Designing a nanobody against a gammaproteobacterial transporter

This site on the transporter is built largely from loops, where acidic side chains lie among prolines and aromatic rings. A binder must cover the nonpolar surfaces while compensating polar groups for the water they lose.

Target sequence: MERRPLFFSVLLVAGWSACTGAQAQAGGSVDEIARKLQDPGAAMVSVPFQYNYLGSAGPGGDYDNQQFKVQPVIPFVGERGKFLLRPILPYQWNEFPERRHGFGDLFVQGYYIPTHPGQERATEIGFGAAAMIDTAGHDSLGTGKYSLGPAFILVHKAGKWTLGMLGNHLWSVGGDRDRDDVVITNVQPFVAYSLPKGWAINSTSEISYNWEAASGDRWTVPLGLTASKVVPIGRMPVSFGFGGFYNVERPEYANRWTARLSVTLVFPE

Starting nanobody: EVQLVESGGGLVQAGESLRLSCAASGSSISSINVGWYRQPPGKQREGVAAIIQFGLKFYAESVKGRFAISKANAKNTVYLQMNSLRPEDTAVYYCKVGVGGRDYWGQGTQVTVSS

The two are predicted to dock like this:
């Protein structure tokens, strides 16, 4: 098995490179940074580190899984709009379906939002693509497939509210012929409310629909809340978040609930 | 209405192999969760193996490495290959499929492993 030390180095270098302009803005309003972090279309570099405890999985609800994600947000601002690159790399510690730890499949989203930064509107719409890349270290940690398809982003801002939706649809286009095809729709509605002193409350539902599953096992629908606070640590704003989710719909053997902790490094420009 | 018919059970000696089959009718098994359960004498029914979303396979610890679950979509049939059988594997084996939020079970097939 090939070691992956260069993978971590690439993520650190990307974060470091984005850091060069942050100093002038690091002492600015923590409220503005906290508000921008609730906007997935914001042209602000950030690197969320997210820990999830996935409770009551498997037969009888007797298994728990753990997941750690690194989710850089990398904007590219141009004259006609902005492009956002959002890679997500999971590392998993599973009890179910087998005791295994390692990387999962890399998920990458790219969005183009045609609104010029100086002409921003209360409502922004963007379009792009998403891909799931077969980077899992073991068969039980991923789909075994390369999948891709269209994606969209919708953001509406009204006072202290930030709300909207991300969505994508994926079809498998390659990978292990012995594994099932992937046809999945992901939709992520969100609503966030900004509070003083860098606080925010967010409800984001990462909804999925697996078209290849039986009709009773197609939906995953989590409901929950997170709270976060931006704190200046030296010259770097850092957001600390925590929350929990309950799957009101889930496939057989999927976890019932999730506890979440997050630390987000922010590199404002 | 989904109907399941198990076959392939019988009496074997420890160390031998059996292959169980479960023929489904009334619905395709290509997109549904399928599994095998067993009920040992005097005990509650327990899960043995399953195929779940994305083709992932689950095995109980007591059978891991010895049993293999598979399905043939063209034949609408689920299989359980049971190798290196032990006397404690003696049970009635049931096929299960989940469709539309409902579970459907076969009638069961007896597997007896003698020492």
């Amino acid at each position: 098995m090939e070691r992956r030390p260069l993978f971590f180095s690439v993520l650190l270098v990307a974060g470091w490179s984005a850091c060069t302009g942050a100093q002038a803005q690091a002492g600015g309003s923590v409220d503005e940074i906290a508000r921008k972090l609730q906007d997935p279309g914001a042209a602000m570099v950030s690197v969320p580190f997210q820990y999830n405890y996935l409770g009551s999985a498997g037969p009888g609800g007797d298994y728990d899984n753990q997941q750690f994600k690194v989710q850089p947000v990398i904007p590219f601002v141009g004259e006609r709009g902005k492009f956002l690159l959002r890679p997500i790399l999971p590392y998993q510690w599973n009890e179910f379906p087998e005791r295994r730890h390692g990387f999962g499949d890399l998920f990458v989203q790219g969005y183009y939002i045609p609104t010029h930064p100086g002409q921003e509107r209360a409502t922004e719409i963007g379009f792009g693509a998403a891909a799931m890349i077969d980077t899992a270290g073991h068969d039980s940690l991923g789909t075994g497939k390369y999948s891709l398809g269209p994606a969209f982003i919708l953001v509406h801002k009204a006072g202290k509210w930030t709300l909207g939706m991300l969505g994508n649809h994926l079809w498998s286009v390659g990978g292990d012929r012995d594994r099932d095809d992937v046809v999945i729709t992901n939709v992520q509605p969100f609503v966030a409310y900004s509070l003083p002193k860098g606080w925010a409350i967010n409800s984001t539902s990462e909804i999925s629909y697996n078209w290849e599953a039986a009709s009773g096992d197609r939906w995953t629908v989590p409901l929950g809340l997170t709270a976060s606070k931006v704190v200046p640590i030296g010259r770097m704003p850092v957001s600390f978040g925590f929350g929990g989710f309950y799957n009101v719909e889930r496939p057989e053997y999927a976890n019932r609930w999730t506890a979440r902790l997050s630390v987000t490094l922010v590199f404002p420009e | 209405e989904v109907q399941l018919v198990e076959s392939g059970g019988g009496l074997v000696q420890a160390g031998e192999s059996l292959r169980l089959s479960c023929a489904a009718s009334g619905s395709s098994i290509s997109s549904i969760n399928v599994g095998w359960y067993r009920q040992p004498p005097g005990k509650q029914r327990e899960g043995v193996a399953a195929i779940i979303q994305f083709g992932l396979k689950f095995y109980a610890e007591s059978v891991k490495g010895r049993f293999a679950i598979s399905k043939a979509n063209a034949k609408n049939t689920v299989y359980l290959q049971m190798n290196s059988l032990r006397p404690e594997d003696t049970a009635v084996y049931y096929c299960k499929v989940g469709v539309g939020g409902r579970d459907y079970w076969g009638q069961g097939t007896q597997v007896t492993v003698s020492s």

All structures and outcomes here are computed, and none has been tested by experiment. Numbering runs sequentially along each chain, without an antibody scheme. Substitutions are always in the binder, and each variant is compared with the best design so far.

1. Q: What is the net effect on binding of G to L at position 101? A: A predicted loss, so the starting design stays. G101, in CDR3, only grazes target G216. With leucine, the binder has no reliable modelled placement, so contacts cannot explain the loss.

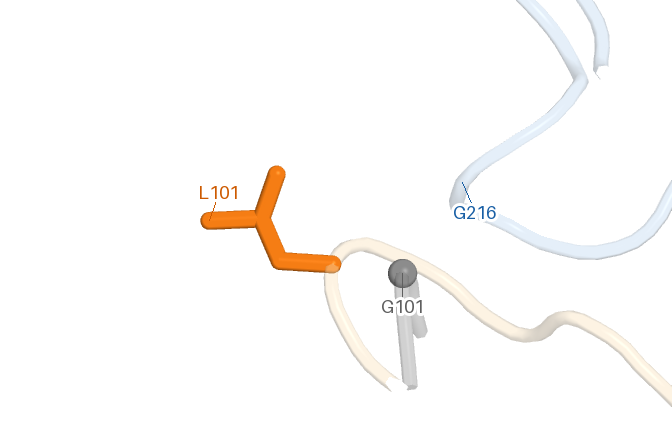
G to L at position 101 near target G216, with the old side chain gray, the new one orange and target residues blue. Each close-up shows one of several predicted models, with close polar atoms joined by dashes; the discussion ignores those that don't recur across predictions.

2. Q: True or false: F to G at position 54 with F to W at position 58 costs some binding. A: False; predicted binding improves, and both CDR2 substitutions carry forward. Position 54 gives up packing on target T143, V182 and N210, but its backbone now hydrogen-bonds to D180 as well as R179. W58 keeps phenylalanine's contacts with target P59, F96 and P97, and adds packing and a hydrogen bond with Y63. Its larger ring and NH group plausibly suit this patch, though this variant cannot divide the credit.

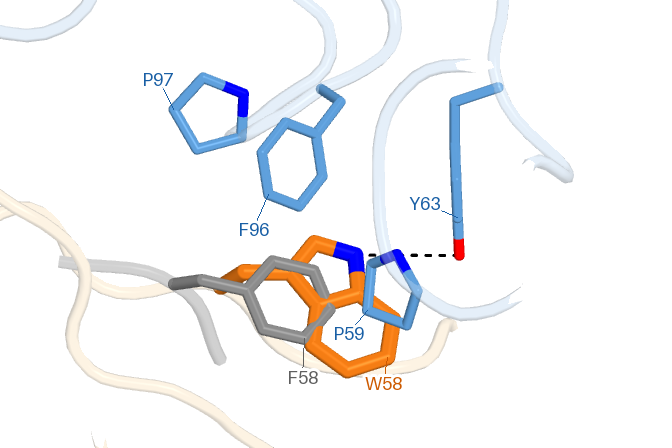
F to W at position 58, with target P59, Y63, F96 and P97.

3. Q: Which direction does binding move with S to K at position 31? A: Upward in the prediction, and K31 is kept. In CDR1, serine only brushes target E212, A213 and A214. The longer, positive lysine forms a salt bridge with E212, the likely source of the gain.

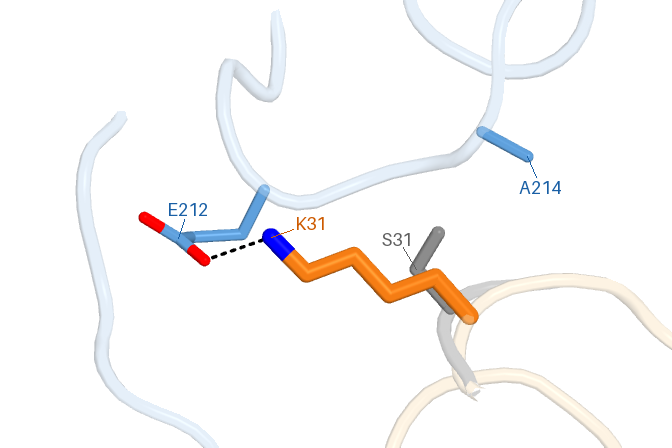
S to K at position 31, with target E212 and A214.

4. Q: What is the net effect of G to F at position 54? A: A computed loss, so glycine stays. The backbone hydrogen bond to target D180 disappears, and the restored ring only skims R179, D180, V182 and N210. Although binder Q53 gains a hydrogen bond to target N210, backbone bonding seems worth more here than bulk.

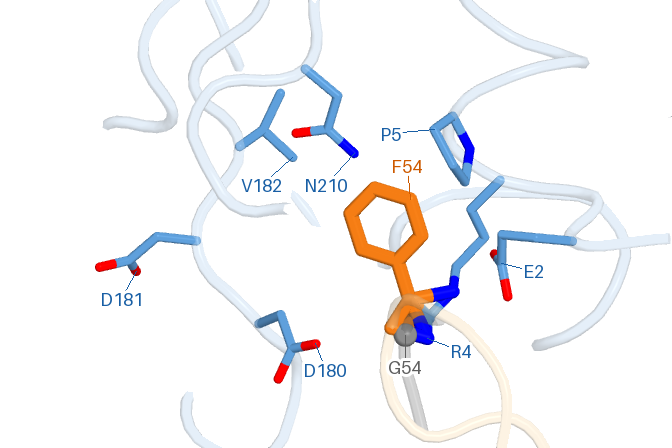
G to F at position 54, with target residues including D180, V182 and N210.

5. Q: True or false: W to M at position 58 with G to D at position 101 weakens binding. A: True; the predicted loss is large, and neither is kept. Methionine still packs on target F96 and P97 but loses P59 and Y63. D101 gains a salt bridge with target R256, while hydrogen bonds from binder Y37 to target Y253 and binder G100 to target S215 vanish. Either substitution could be responsible.

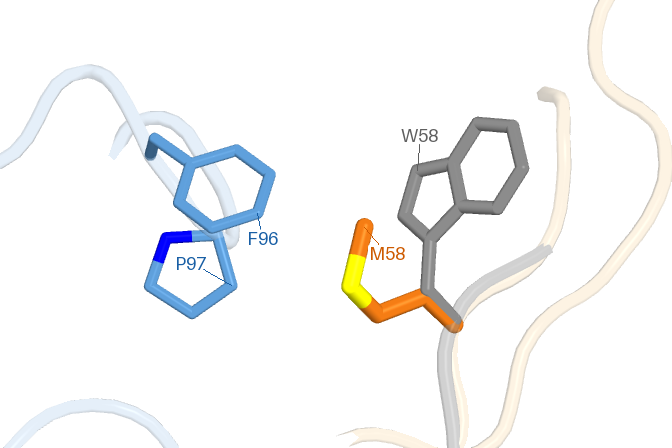
W to M at position 58, with target F96 and P97 and the old binder laid onto the new pose.

6. Q: Which way does binding move with G to S at position 98 and G to Y at position 101? A: Upward, by prediction, and both carry forward. These CDR3 glycines had made only glancing contact. Now the S98 hydroxyl hydrogen-bonds to target E252, and the Y101 ring lies against target G216, whose lack of a side chain leaves backbone accessible. Either or both may help.

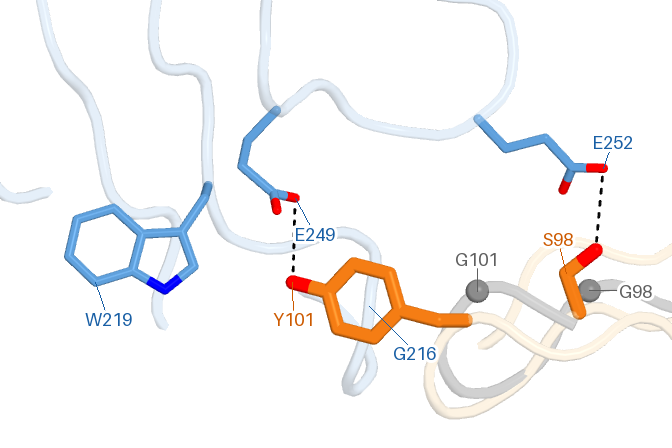
G to S at position 98 and G to Y at position 101, with target G216, W219, E249 and E252.

7. Q: What is the net effect of N to D at position 33 with G to N at position 100? A: A large predicted loss, with no dependable pose, so both are dropped. N33, in CDR1, had hydrogen-bonded to target D217 and E252, which could repel an aspartate. G100 had bonded backbone to backbone with target S215, an arrangement that may need glycine's flexibility.

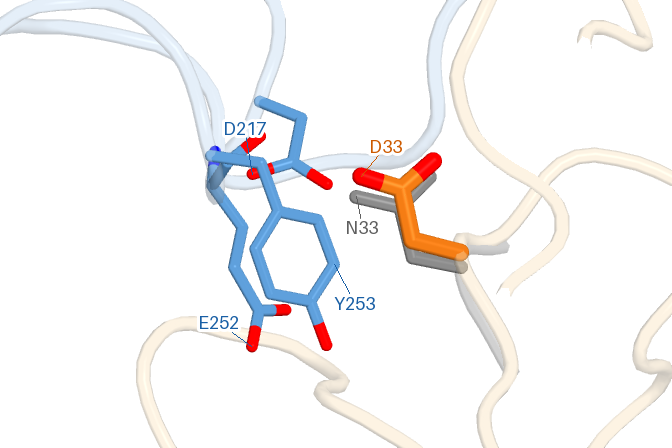
N to D at position 33, with target D217, E252 and Y253.

8. Q: True or false: binding suffers with A to S at position 50, L to V at position 56 and Y to I at position 101. A: True; predicted binding falls sharply, and none is kept. Previously, A50 grazed target Y253, L56 packed on P97 and S140, and Y101 rested on G216. The variant has no trustworthy pose, leaving the cause unresolved.

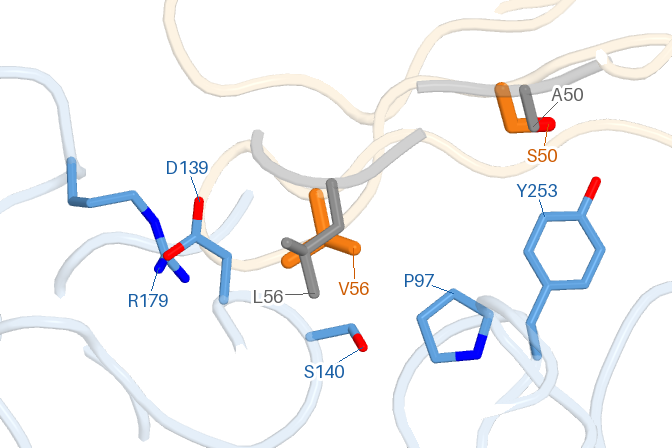
A to S at position 50 and L to V at position 56, with target P97, D139, S140, R179 and Y253.

9. Q: Where does binding go with L to F at position 56 and Y to F at position 101? A: Far downward in the model, so both are dropped. F56 adds target D139 to its contacts with P97 and S140, and F101 still covers target G216. However, binder W58 loses target P97, and binder N33 loses its hydrogen bond to target D217. The bulkier F56 may disturb its neighbors, but the missing hydroxyl at 101 could also matter.

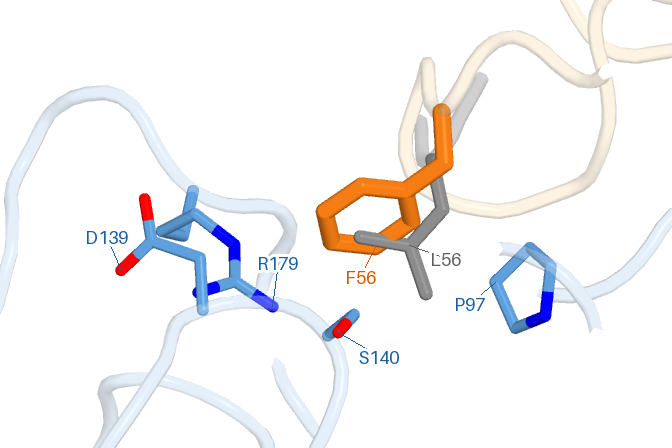
L to F at position 56, with target P97, D139, S140 and R179.

10. Q: What is the net effect of N to I at position 33? A: Essentially none is predicted, and N33 stays. Isoleucine trades hydrogen bonds with target D217 and E252 for packing against both and Y253. The two kinds of contact appear about equally useful.

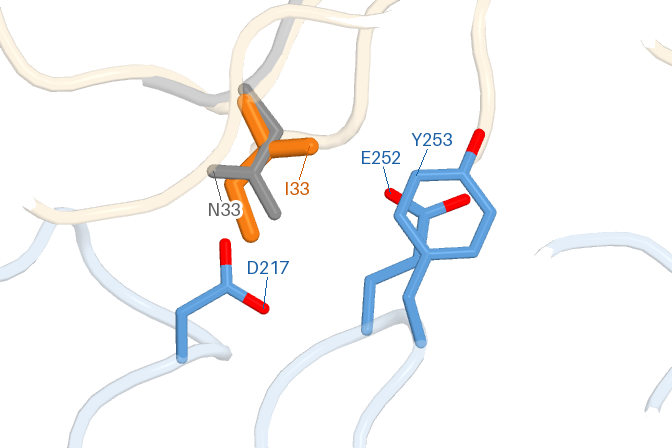
N to I at position 33, with target D217, E252 and Y253.

11. Q: True or false: N to F at position 33 with G to D at position 55 costs binding. A: True; the computed loss is large, no credible pose emerges, and neither is kept. Phenylalanine cannot replace asparagine's hydrogen bonds to target D217 and E252, but isoleucine managed without them, so crowding is likelier. Alternatively, aspartate may be repelled by target D180, which G55 had grazed.

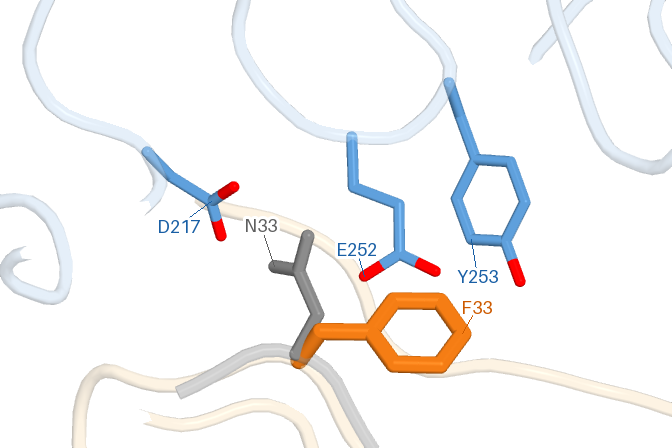
N to F at position 33, with target D217, E252 and Y253.

12. Q: Which direction does binding move with L to M at position 56 and S to N at position 98? A: Downward, as modelled, so both are dropped. Methionine keeps target P97 and S140 and adds D139. N98 packs on target E252 but lacks serine's hydrogen bond, one possible cause of the loss.

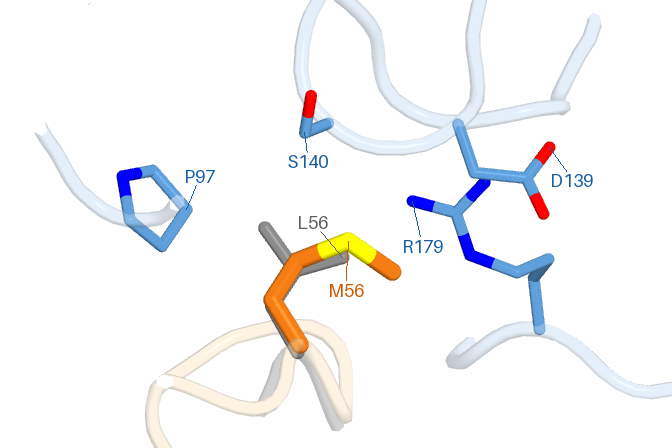
L to M at position 56, with target P97, D139, S140 and R179.

13. Q: What is the net effect of I to T at position 32 with L to T at position 56? A: A large predicted loss, and neither is kept. T32 still packs on target A214. The shorter T56 holds target P97 but loses S140, and binder W58 loses its hydrogen bond to target Y63. This suggests weakened CDR2 packing, though T32 may contribute.

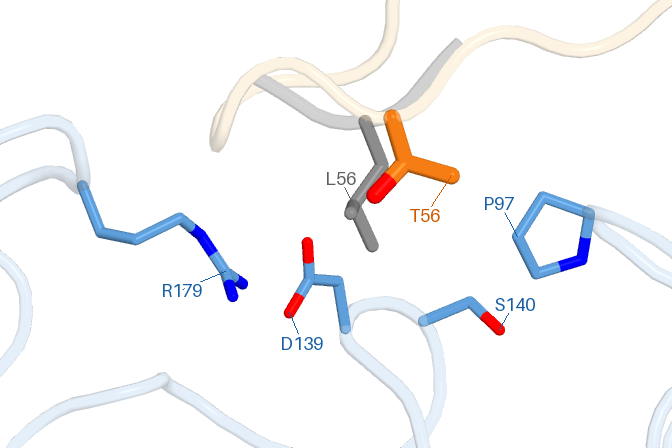
L to T at position 56, with target P97, D139, S140 and R179.

14. Q: True or false: binding is lost with N to I at position 33, V to L at position 99 and D to T at position 103. A: False; predicted binding improves, and all three are kept. I33 again packs on target D217, E252 and Y253. In CDR3, L99 rests against target S215, which valine hardly reached. T103 makes no lasting contact but removes a negative charge near target E252. Since I33 alone was neutral, the CDR3 changes probably supply the gain.

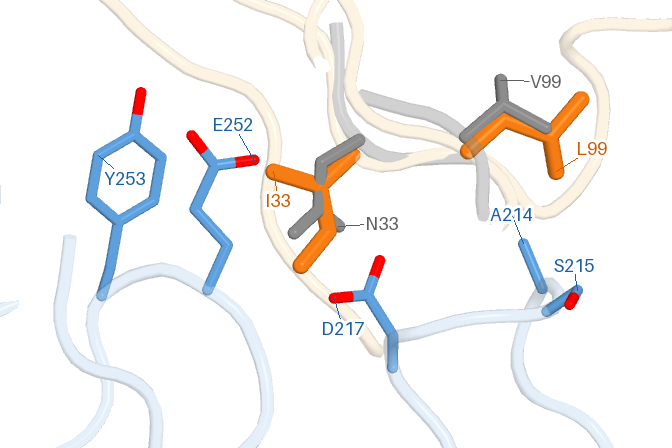
N to I at position 33 and V to L at position 99, with target A214, S215, D217, E252 and Y253.

Variant 14 is the best overall, with a confidently modelled interface and far better predicted binding than the start.

Final nanobody: EVQLVESGGGLVQAGESLRLSCAASGSSISKIIVGWYRQPPGKQREGVAAIIQGGLKWYAESVKGRFAISKANAKNTVYLQMNSLRPEDTAVYYCKVSLGYRTYWGQGTQVTVSS

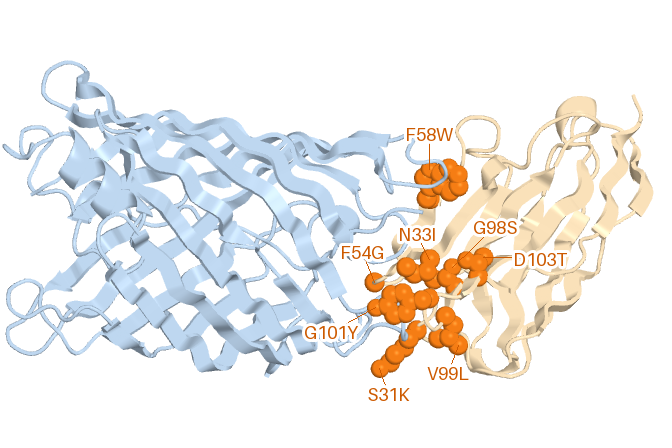
The final complex, with the target pale blue, the binder pale orange and side chains that differ from the start as orange spheres.

What does this target want? At its acidic residues, the predictions favor positive or hydrogen-bonding partners: binder K31 for target E212, and binder K96 and S98 for target E252. Position 33 accepts asparagine or isoleucine. Binder Y37 and Q53 add hydrogen bonds to target Y253 and N210, respectively.

Around target P97, the predictions favor nonpolar I52 and L56, with the broad W58 ring reaching target Y63. Along target S215 and G216, they favor leucine at 99, glycine at 100 and tyrosine at 101.

Avoid phenylalanine at 54, where glycine fares better, and leucine at 101. Be wary of placing negative charge near the target's acids or replacing L56, although that evidence comes only from combined substitutions.